# Reading a nanobody interface, one substitution at a time

The starting design is a nanobody modelled against molybdopterin converting factor 2 (subunit 1) from Legionellaceae. All structures and outcomes here come from computation, so they are plausible but untested.

The target sequence: MYEYQLIEFSSERKEIQLVSNKSNLQQILAEFYKEKYEQLFDEEGCSKGYISVFINSKQMTSTKDITLRSNDEICIVASISGG

The starting nanobody: QVQLAETGGGLVQPGGARTLSCAASESIDSFLLMGWYRQAPGKPRELVAEIIINGAKRYGDSLKGRFTISRDNAANTVNLQMNNLAPEDTALYYCNAFRAARGGSKDYWGQGTQVTVSS

The two are predicted to dock like this:
């Protein structure tokens, strides 16, 4: 089993400990978000709307083909264009 | 040890403007988020503005579009432009930086700079 920390930055910061037997980012996020995953990401793993995904503070343009290691930090930032 | 230093506070008249600057002891590009929080006496600390490493910005709900956050990579600062200041903006303003890395994430805080809007 692998452990990850998911931090969501929306109206508030939410920190969530994930435990999974998966190491692929797309699979990890699909497992956590379930039916909501398809509202957030397309089939290529690209985010819909103004959602940004960061692994250890490095931005990912797609969740596809990204392999994580235990204790990686997943940050999901729901940003609004306004600057 | 990351250090954040706020400058630009002081006394300002209602309707006035002020720019706060936060200088970091490391490159500001090493943080996922940098931003500003404020705390007025007897109130909880609240988000004012933050800027994400990719350039996106988030603002607190109560600011009515009067504040703008920006990065100055040449100065290695994150700046908060505050316009049309009112007495309710009187608070201690804190710089915050956030970094996520394998094995944990960390928040860093400055000591704060006081902004006082006199009526």
């Amino acid at each position: 089993m692998y452990e990850y920390q998911l931090i969501e930055f929306s109206s508030e910061r939410k920190e969530i400990q994930l435990v999974s037997n998966k190491s692929n980012l797309q699979q990890i996020l699909a497992e956590f978000y379930k039916e909501k995953y398809e509202q957030l990401f397309d089939e290529e793993g690209c985010s819909k709307g103004y959602i940004s995904v960061f692994i250890n503070s490095k931005q990912m343009t797609s969740t596809k083909d990204i392999t994580l290691r235990s204790n990686d930090e997943i940050c999901i930032v729901a940003s609004i264009s306004g600057g | 040890q990351v250090q954040l230093a706020e400058t630009g506070g002081g006394l300002v008249q209602p309707g006035g403007a002020r720019t706060l600057s936060c200088a970091a002891s490391e490159s500001i590009d090493s943080f996922l988020l940098m931003g500003w929080y404020r705390q007025a006496p007897g109130k909880p600390r609240e988000l004012v503005a933050e800027i994400i490493i990719n350039g996106a910005k988030r603002y607190g709900d109560s600011l009515k579009g009067r504040f703008t956050i920006s990065r100055d990579n040449a100065a290695n600062t994150v700046n908060l432009q505050m316009n049309n200041l009112a007495p309710e903006d009187t608070a201690l303003y804190y710089c915050n930086a956030f970094r996520a890395a394998r094995g944990g994430s960390k928040d860093y805080w400055g000591q704060g700079t006081q902004v006082t809007v006199s009526s």

Residues are numbered sequentially along each chain, not by an antibody scheme.

The nanobody sits across the target's strands and neighbouring loops. Its Leu32 and Leu33 (CDR1), Ile52 and Ile53 (CDR2) and Phe98 (CDR3) cover a hydrophobic patch formed by target Ile7, Phe9, Phe54, Cys75 and Val77. CDR3 also makes salt bridges, from Arg102 to target Asp72 and from Asp107 to target Arg13. This design is our first lead.

## 1. Positions 54 and 100

How does asparagine 54 to tryptophan, with alanine 100 to histidine, look for binding?

Result: Poor; predicted binding deteriorates sharply.

In the lead, Asn54 hydrogen-bonds to target Ser52, and Ala100 rests against target Glu73. The variant finds no reliable placement. Both replacements are bulkier and may crowd the interface, but either could be responsible.

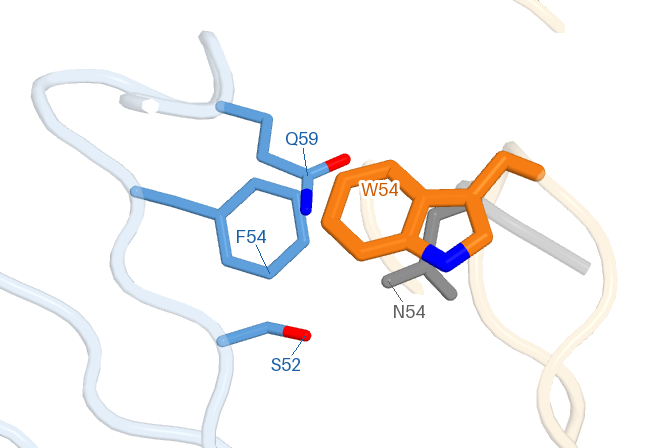
Asparagine 54 to tryptophan, overlaid on the earlier pose near target Ser52, Phe54 and Gln59, with the old side chain gray, the new orange and target residues blue. Only one of the repeated predictions is pictured each time, with dashes for its possible hydrogen bonds; the text goes by what most predictions agree on, which may be fewer bonds.

## 2. Positions 103 and 105

Is glycine 103 to tyrosine, with serine 105 to lysine, an improvement or a regression?

Result: A predicted regression.

Gly103 shares a backbone hydrogen bond with target Asn71, while Ser105 only grazes the target. The variant's docking is uncertain. Losing glycine's flexibility could distort CDR3, though the lysine may contribute too.

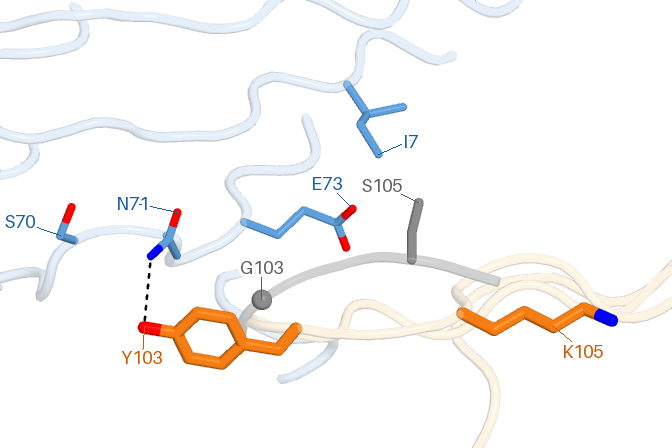
Glycine 103 to tyrosine and serine 105 to lysine, with target Ile7, Ser70, Asn71 and Glu73.

## 3. Position 58

What's the binding outcome of arginine 58 to leucine?

Result: A predicted improvement, making this the current lead.

In CDR2, Arg58 hydrogen-bonds to the backbone of target Ser10. Leucine instead nestles against target Phe9, Ser10, Val77 and Ser79, and binder Leu47 and Asp61 now reach target Ser11. A compact, nonpolar side chain probably suits this edge of the hydrophobic patch better than a long, charged one.

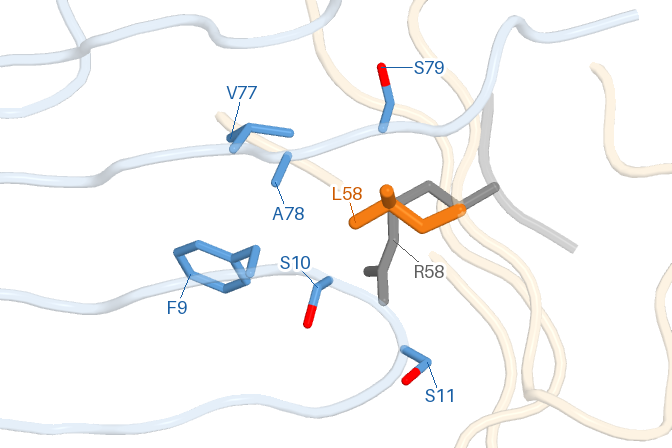
Arginine 58 to leucine, with target Phe9, Ser10, Val77 and Ser79.

## 4. Position 101

If we change alanine 101 to glycine, does binding go down?

Result: Yes, it is predicted to drop.

Both residues merely brush target Asn56 and Glu73, so contacts don't explain the loss. Glycine may make CDR3 too floppy.

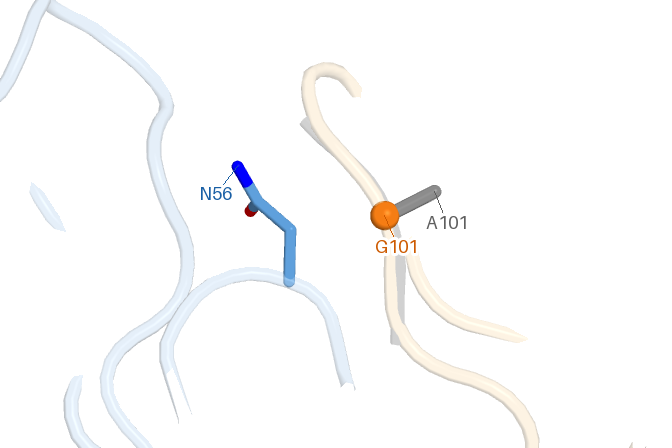
Alanine 101 to glycine, with target Asn56.

## 5. Positions 102 and 105

How does arginine 102 to lysine, with serine 105 to glutamine, look?

Result: Poor; modelled binding falls steeply.

Lysine keeps the salt bridge to target Asp72 but loses Arg102's contacts with target Asn56, Arg69 and Ser70. Gln105 makes no lasting contact. Binder Gly103 and Gly104 lose their hydrogen bonds, although Lys106 gains a salt bridge to target Glu73. Charge alone seems insufficient at 102, but the two substitutions cannot be separated.

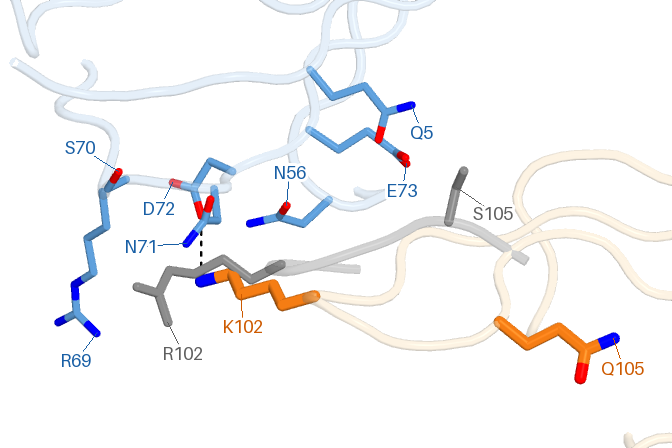
Arginine 102 to lysine and serine 105 to glutamine, with target Asn56, Arg69, Ser70, Asp72 and Glu73.

## 6. Position 50

Does glutamate 50 to valine improve on the current lead or regress?

Result: It regresses, by prediction.

Glu50 lies just within reach of target Phe9 and Arg13. Valine holds neither, and binder Asp61 loses its hydrogen bond to target Ser11. The negative charge may usefully complement the target's arginine.

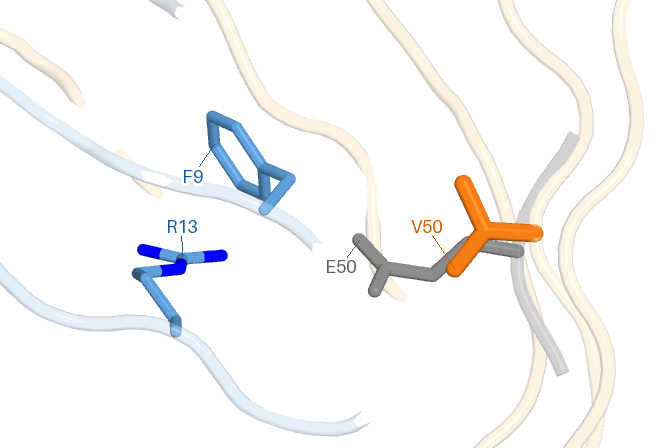
Glutamate 50 to valine, with target Phe9 and Arg13.

## 7. Position 104

What's the binding outcome of glycine 104 to arginine?

Result: No meaningful shift is predicted, so the lead stays.

Gly104's backbone hydrogen bond to target Glu73 disappears, and arginine finds no stable partner. Binder Phe98 loses some packing, while Glu50 gains a salt bridge to target Arg13, and Ala100 and Arg102 add packing. These changes may cancel out.

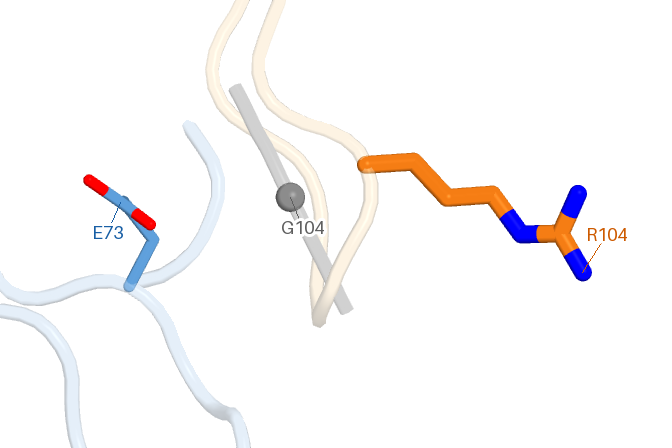
Glycine 104 to arginine, with target Glu73.

## 8. Positions 59 and 102

If we introduce tyrosine 59 to isoleucine and arginine 102 to isoleucine, does binding go down?

Result: Yes, predicted binding plunges.

Tyr59 only skims target Ser11, whereas Arg102 is closely engaged with the target's loops. The variant has no dependable pose. Isoleucine cannot reproduce arginine's polar bonds, a likely but unisolated cause.

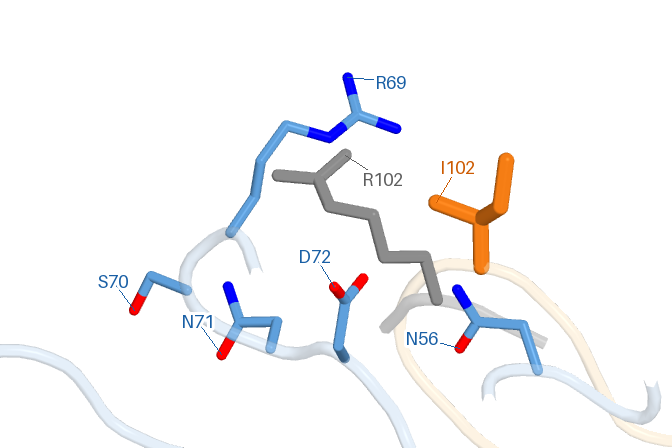
Arginine 102 to isoleucine, overlaid on the earlier pose near target Asn56, Arg69, Ser70 and Asp72.

## 9. Position 32

How does leucine 32 to glutamate look for binding?

Result: Poor; expected binding deteriorates severely.

Leu32 lies against target Phe54, Ser57 and Cys75. With glutamate, the model cannot settle on a placement, probably because burying a charge in this mostly nonpolar site is costly.

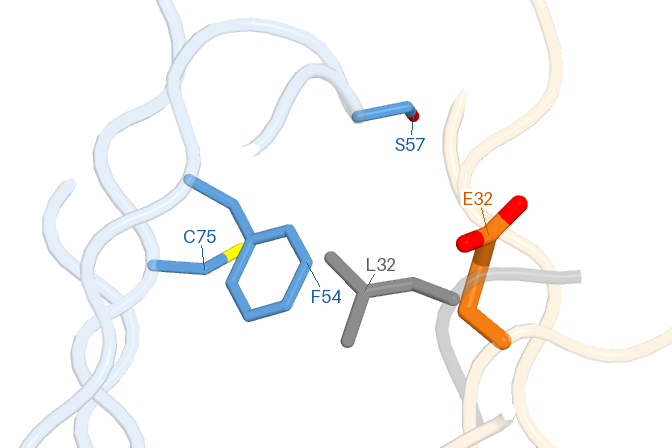
Leucine 32 to glutamate, with target Phe54, Ser57 and Cys75.

## 10. Position 53

Is isoleucine 53 to valine an improvement or a regression?

Result: Neither; it is predicted to perform on par, and the lead stands.

Both side chains touch target Phe54, so isoleucine's extra carbon appears dispensable.

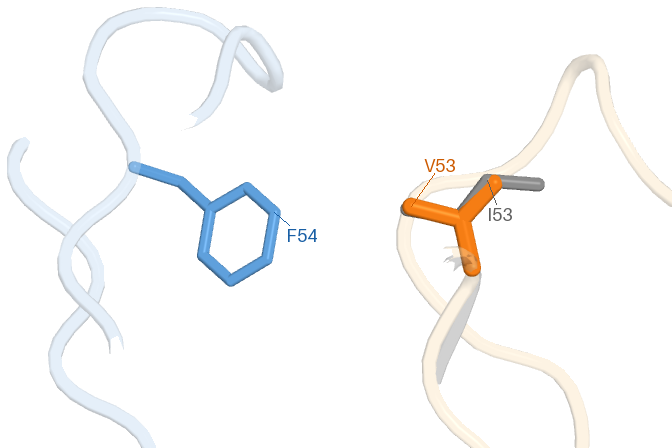
Isoleucine 53 to valine, with target Phe54.

## 11. Position 102

What's the binding outcome of arginine 102 to tyrosine?

Result: A large predicted reduction.

This substitution alone leaves the nanobody without a convincing pose. Tyrosine cannot form the salt bridge to target Asp72, and its rigid ring probably cannot copy arginine's reach to the backbone of target Ser70. The lysine and isoleucine variants also fit a need for both charge and shape.

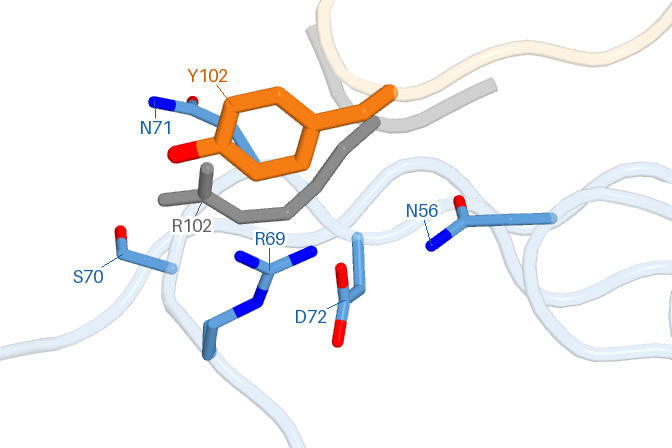
Arginine 102 to tyrosine, with target Asn56, Arg69, Ser70 and Asp72.

## 12. Position 58

If we change leucine 58 to tyrosine, does binding go down?

Result: Yes, it drops heavily in the model.

Leu58 fits among target Phe9, Ser10, Val77 and Ser79, but the tyrosine variant docks unreliably. This site seems to favor a modest aliphatic group over a broad ring.

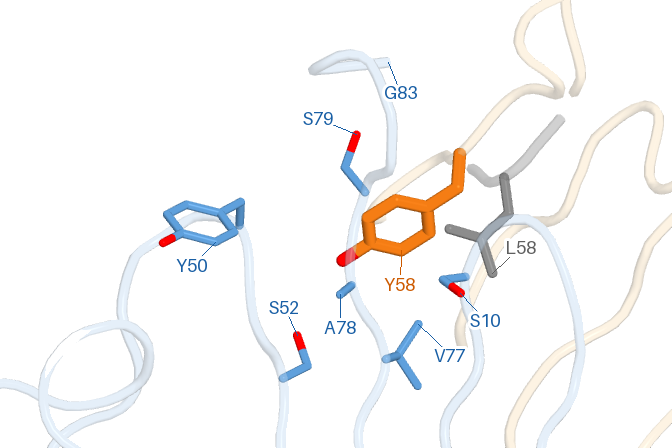
Leucine 58 to tyrosine, with target Ser10, Tyr50, Val77 and Ser79.

## 13. Position 104

How does glycine 104 to alanine look?

Result: Unremarkable, with predicted binding unchanged and the lead retained.

As with arginine, the backbone bond to target Glu73 goes, and the same neighbouring contacts shift. Two such different replacements behaving alike suggest that this side chain matters little.

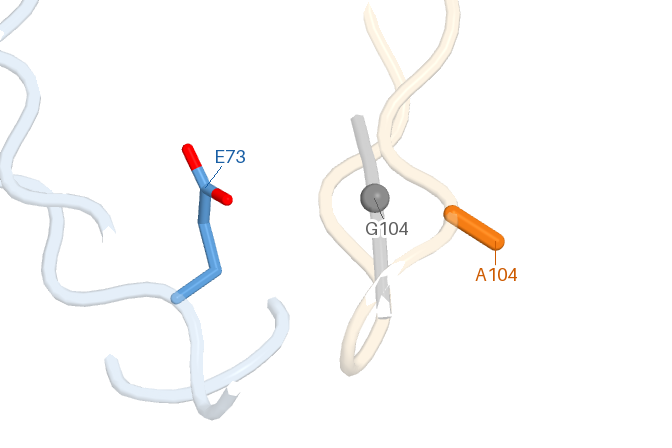
Glycine 104 to alanine, with target Glu73.

## 14. Position 52

Is isoleucine 52 to phenylalanine an improvement or a regression?

Result: A large predicted improvement, and the variant becomes the current lead.

Ile52 touches target Phe54 and Val77, while phenylalanine touches Phe9 and Val77. Binder Leu58 loses target Val77, and the contacts from Leu47 and Asp61 to target Ser11 disappear. Aromatic packing against the target's Phe9 plausibly outweighs those losses.

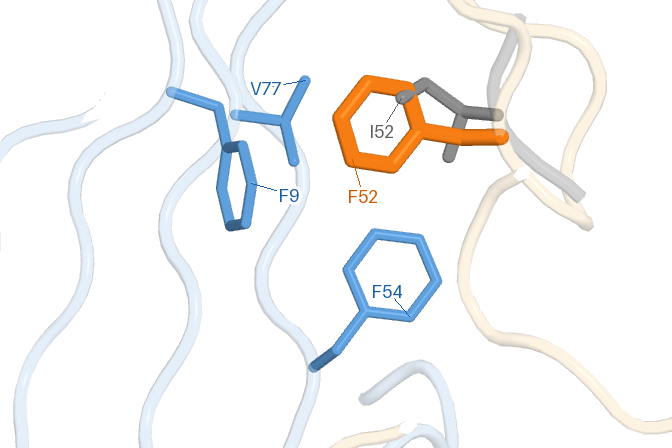
Isoleucine 52 to phenylalanine, with target Phe9, Phe54 and Val77.

## 15. Positions 31 and 53

What's the binding outcome of phenylalanine 31 to leucine, with isoleucine 53 to asparagine?

Result: A predicted improvement; both substitutions carry forward.

Asn53 trades packing on target Phe54 for a hydrogen bond to the backbone of target Ser57. Leu31 grazes that serine, whereas Phe31 had no consistent contact. Binder Leu32 also picks up target Phe9, and Phe52 picks up target Phe54. The fit may be snugger overall, but neither substitution can claim the gain alone.

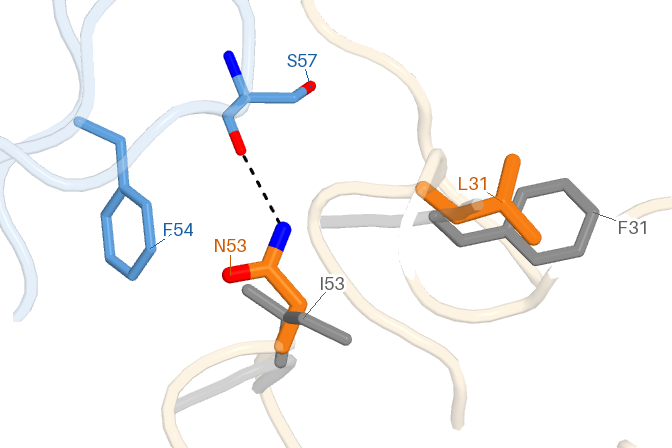
Isoleucine 53 to asparagine and phenylalanine 31 to leucine, with target Phe54 and Ser57.

## 16. Position 31

If we change leucine 31 to serine, does binding go down?

Result: Yes, it is expected to drop.

Only a glancing contact with target Ser57 is lost, which hardly explains the outcome. Leucine may help shape CDR1.

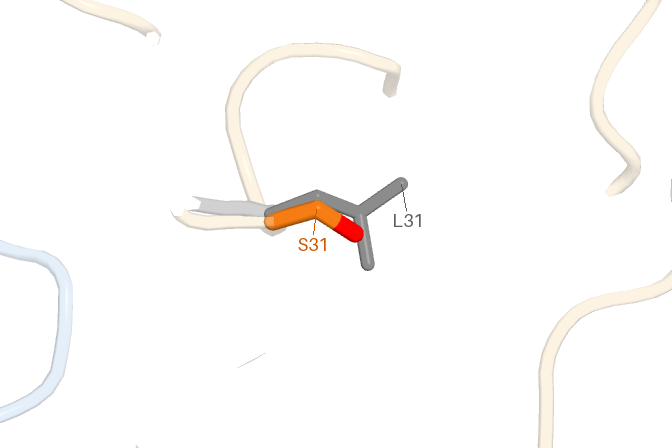
Leucine 31 to serine, with no target residue close enough to draw.

## 17. Position 52

How does phenylalanine 52 to leucine look for binding?

Result: Poor; computed binding deteriorates sharply.

Leucine keeps target Phe54 and Val77 but, like the original isoleucine, misses Phe9. Binder Leu58 also loses target Phe9 and Ser10. Hydrophobicity alone seems insufficient here without the ring's reach.

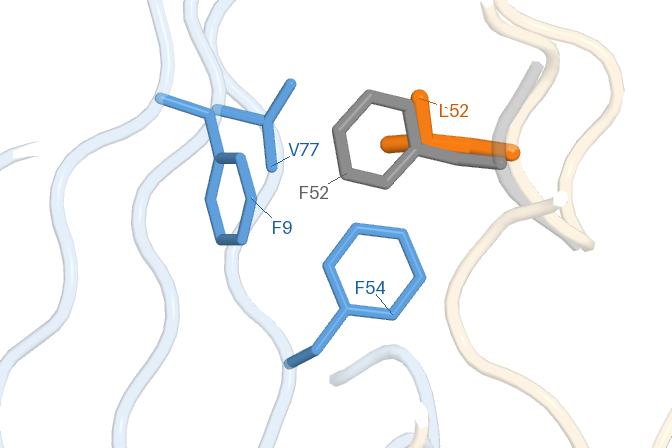
Phenylalanine 52 to leucine, with target Phe9, Phe54 and Val77.

## 18. Positions 32 and 107

Is leucine 32 to isoleucine, with aspartate 107 to asparagine, an improvement or a regression?

Result: A large predicted regression.

Ile32 retains target Phe54, Ser57 and Cys75 but loses Phe9. Asn107 reduces the salt bridge with target Arg13 to a hydrogen bond. Either conservative change, or both, could account for the drop.

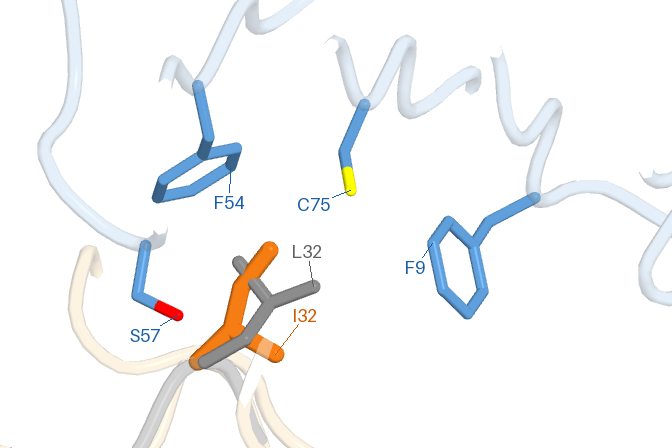
Leucine 32 to isoleucine, with target Phe9, Phe54, Ser57 and Cys75.

## 19. Position 55

What's the binding outcome of glycine 55 to isoleucine?

Result: A steep predicted reduction.

Gly55 has no persistent target contact. Isoleucine gains packing on target Gln59 and a backbone hydrogen bond with target Gly82, but binder Asn54 loses target Ser52, Phe54 and Gln59. Glycine probably permits the turn that positions Asn54.

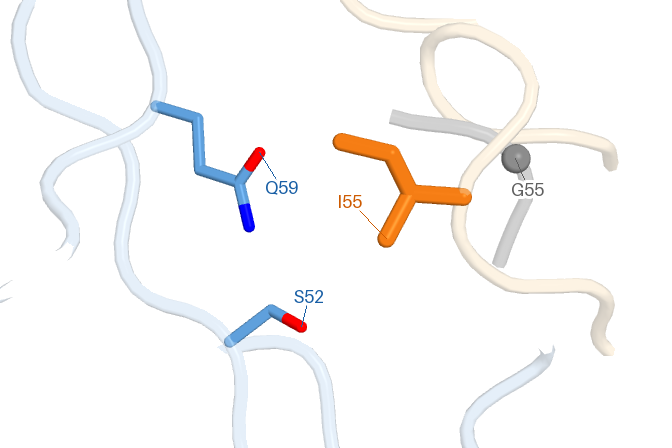
Glycine 55 to isoleucine, with target Ser52 and Gln59.

## What this target wants

The best design is variant 15, with predicted binding far better than the start and a confidently modelled interface. It carries phenylalanine 31 to leucine, isoleucine 52 to phenylalanine, isoleucine 53 to asparagine and arginine 58 to leucine.

Its sequence: QVQLAETGGGLVQPGGARTLSCAASESIDSLLLMGWYRQAPGKPRELVAEIFNNGAKLYGDSLKGRFTISRDNAANTVNLQMNNLAPEDTALYYCNAFRAARGGSKDYWGQGTQVTVSS

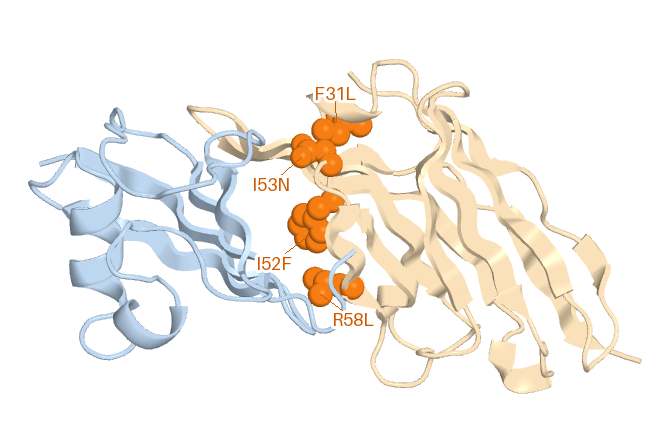
The final complex, with the target pale blue, the binder pale orange and side chains that differ from the start as orange spheres.

The predictions favor well-fitted hydrophobic packing around target Phe9 and Phe54. On the binder, that means an aromatic ring at 52 and leucines at 32 and 58, alongside Leu33 and Phe98.

Around this core, they favor keeping the binder's polar contacts: Arg102 with target Asp72 and Ser70, Asp107 with target Arg13, and Asn54 with target Ser52. Of these, only Arg102 is tested alone. Leu31 and Asn53 are favored as a pair, while position 104 appears tolerant.

The predictions argue against a negative charge at binder position 32, tyrosine at 58, leucine at 52 and replacing Arg102. They also favor preserving the binder's Glu50, Gly55 and Ala101, which seem to matter despite little direct contact.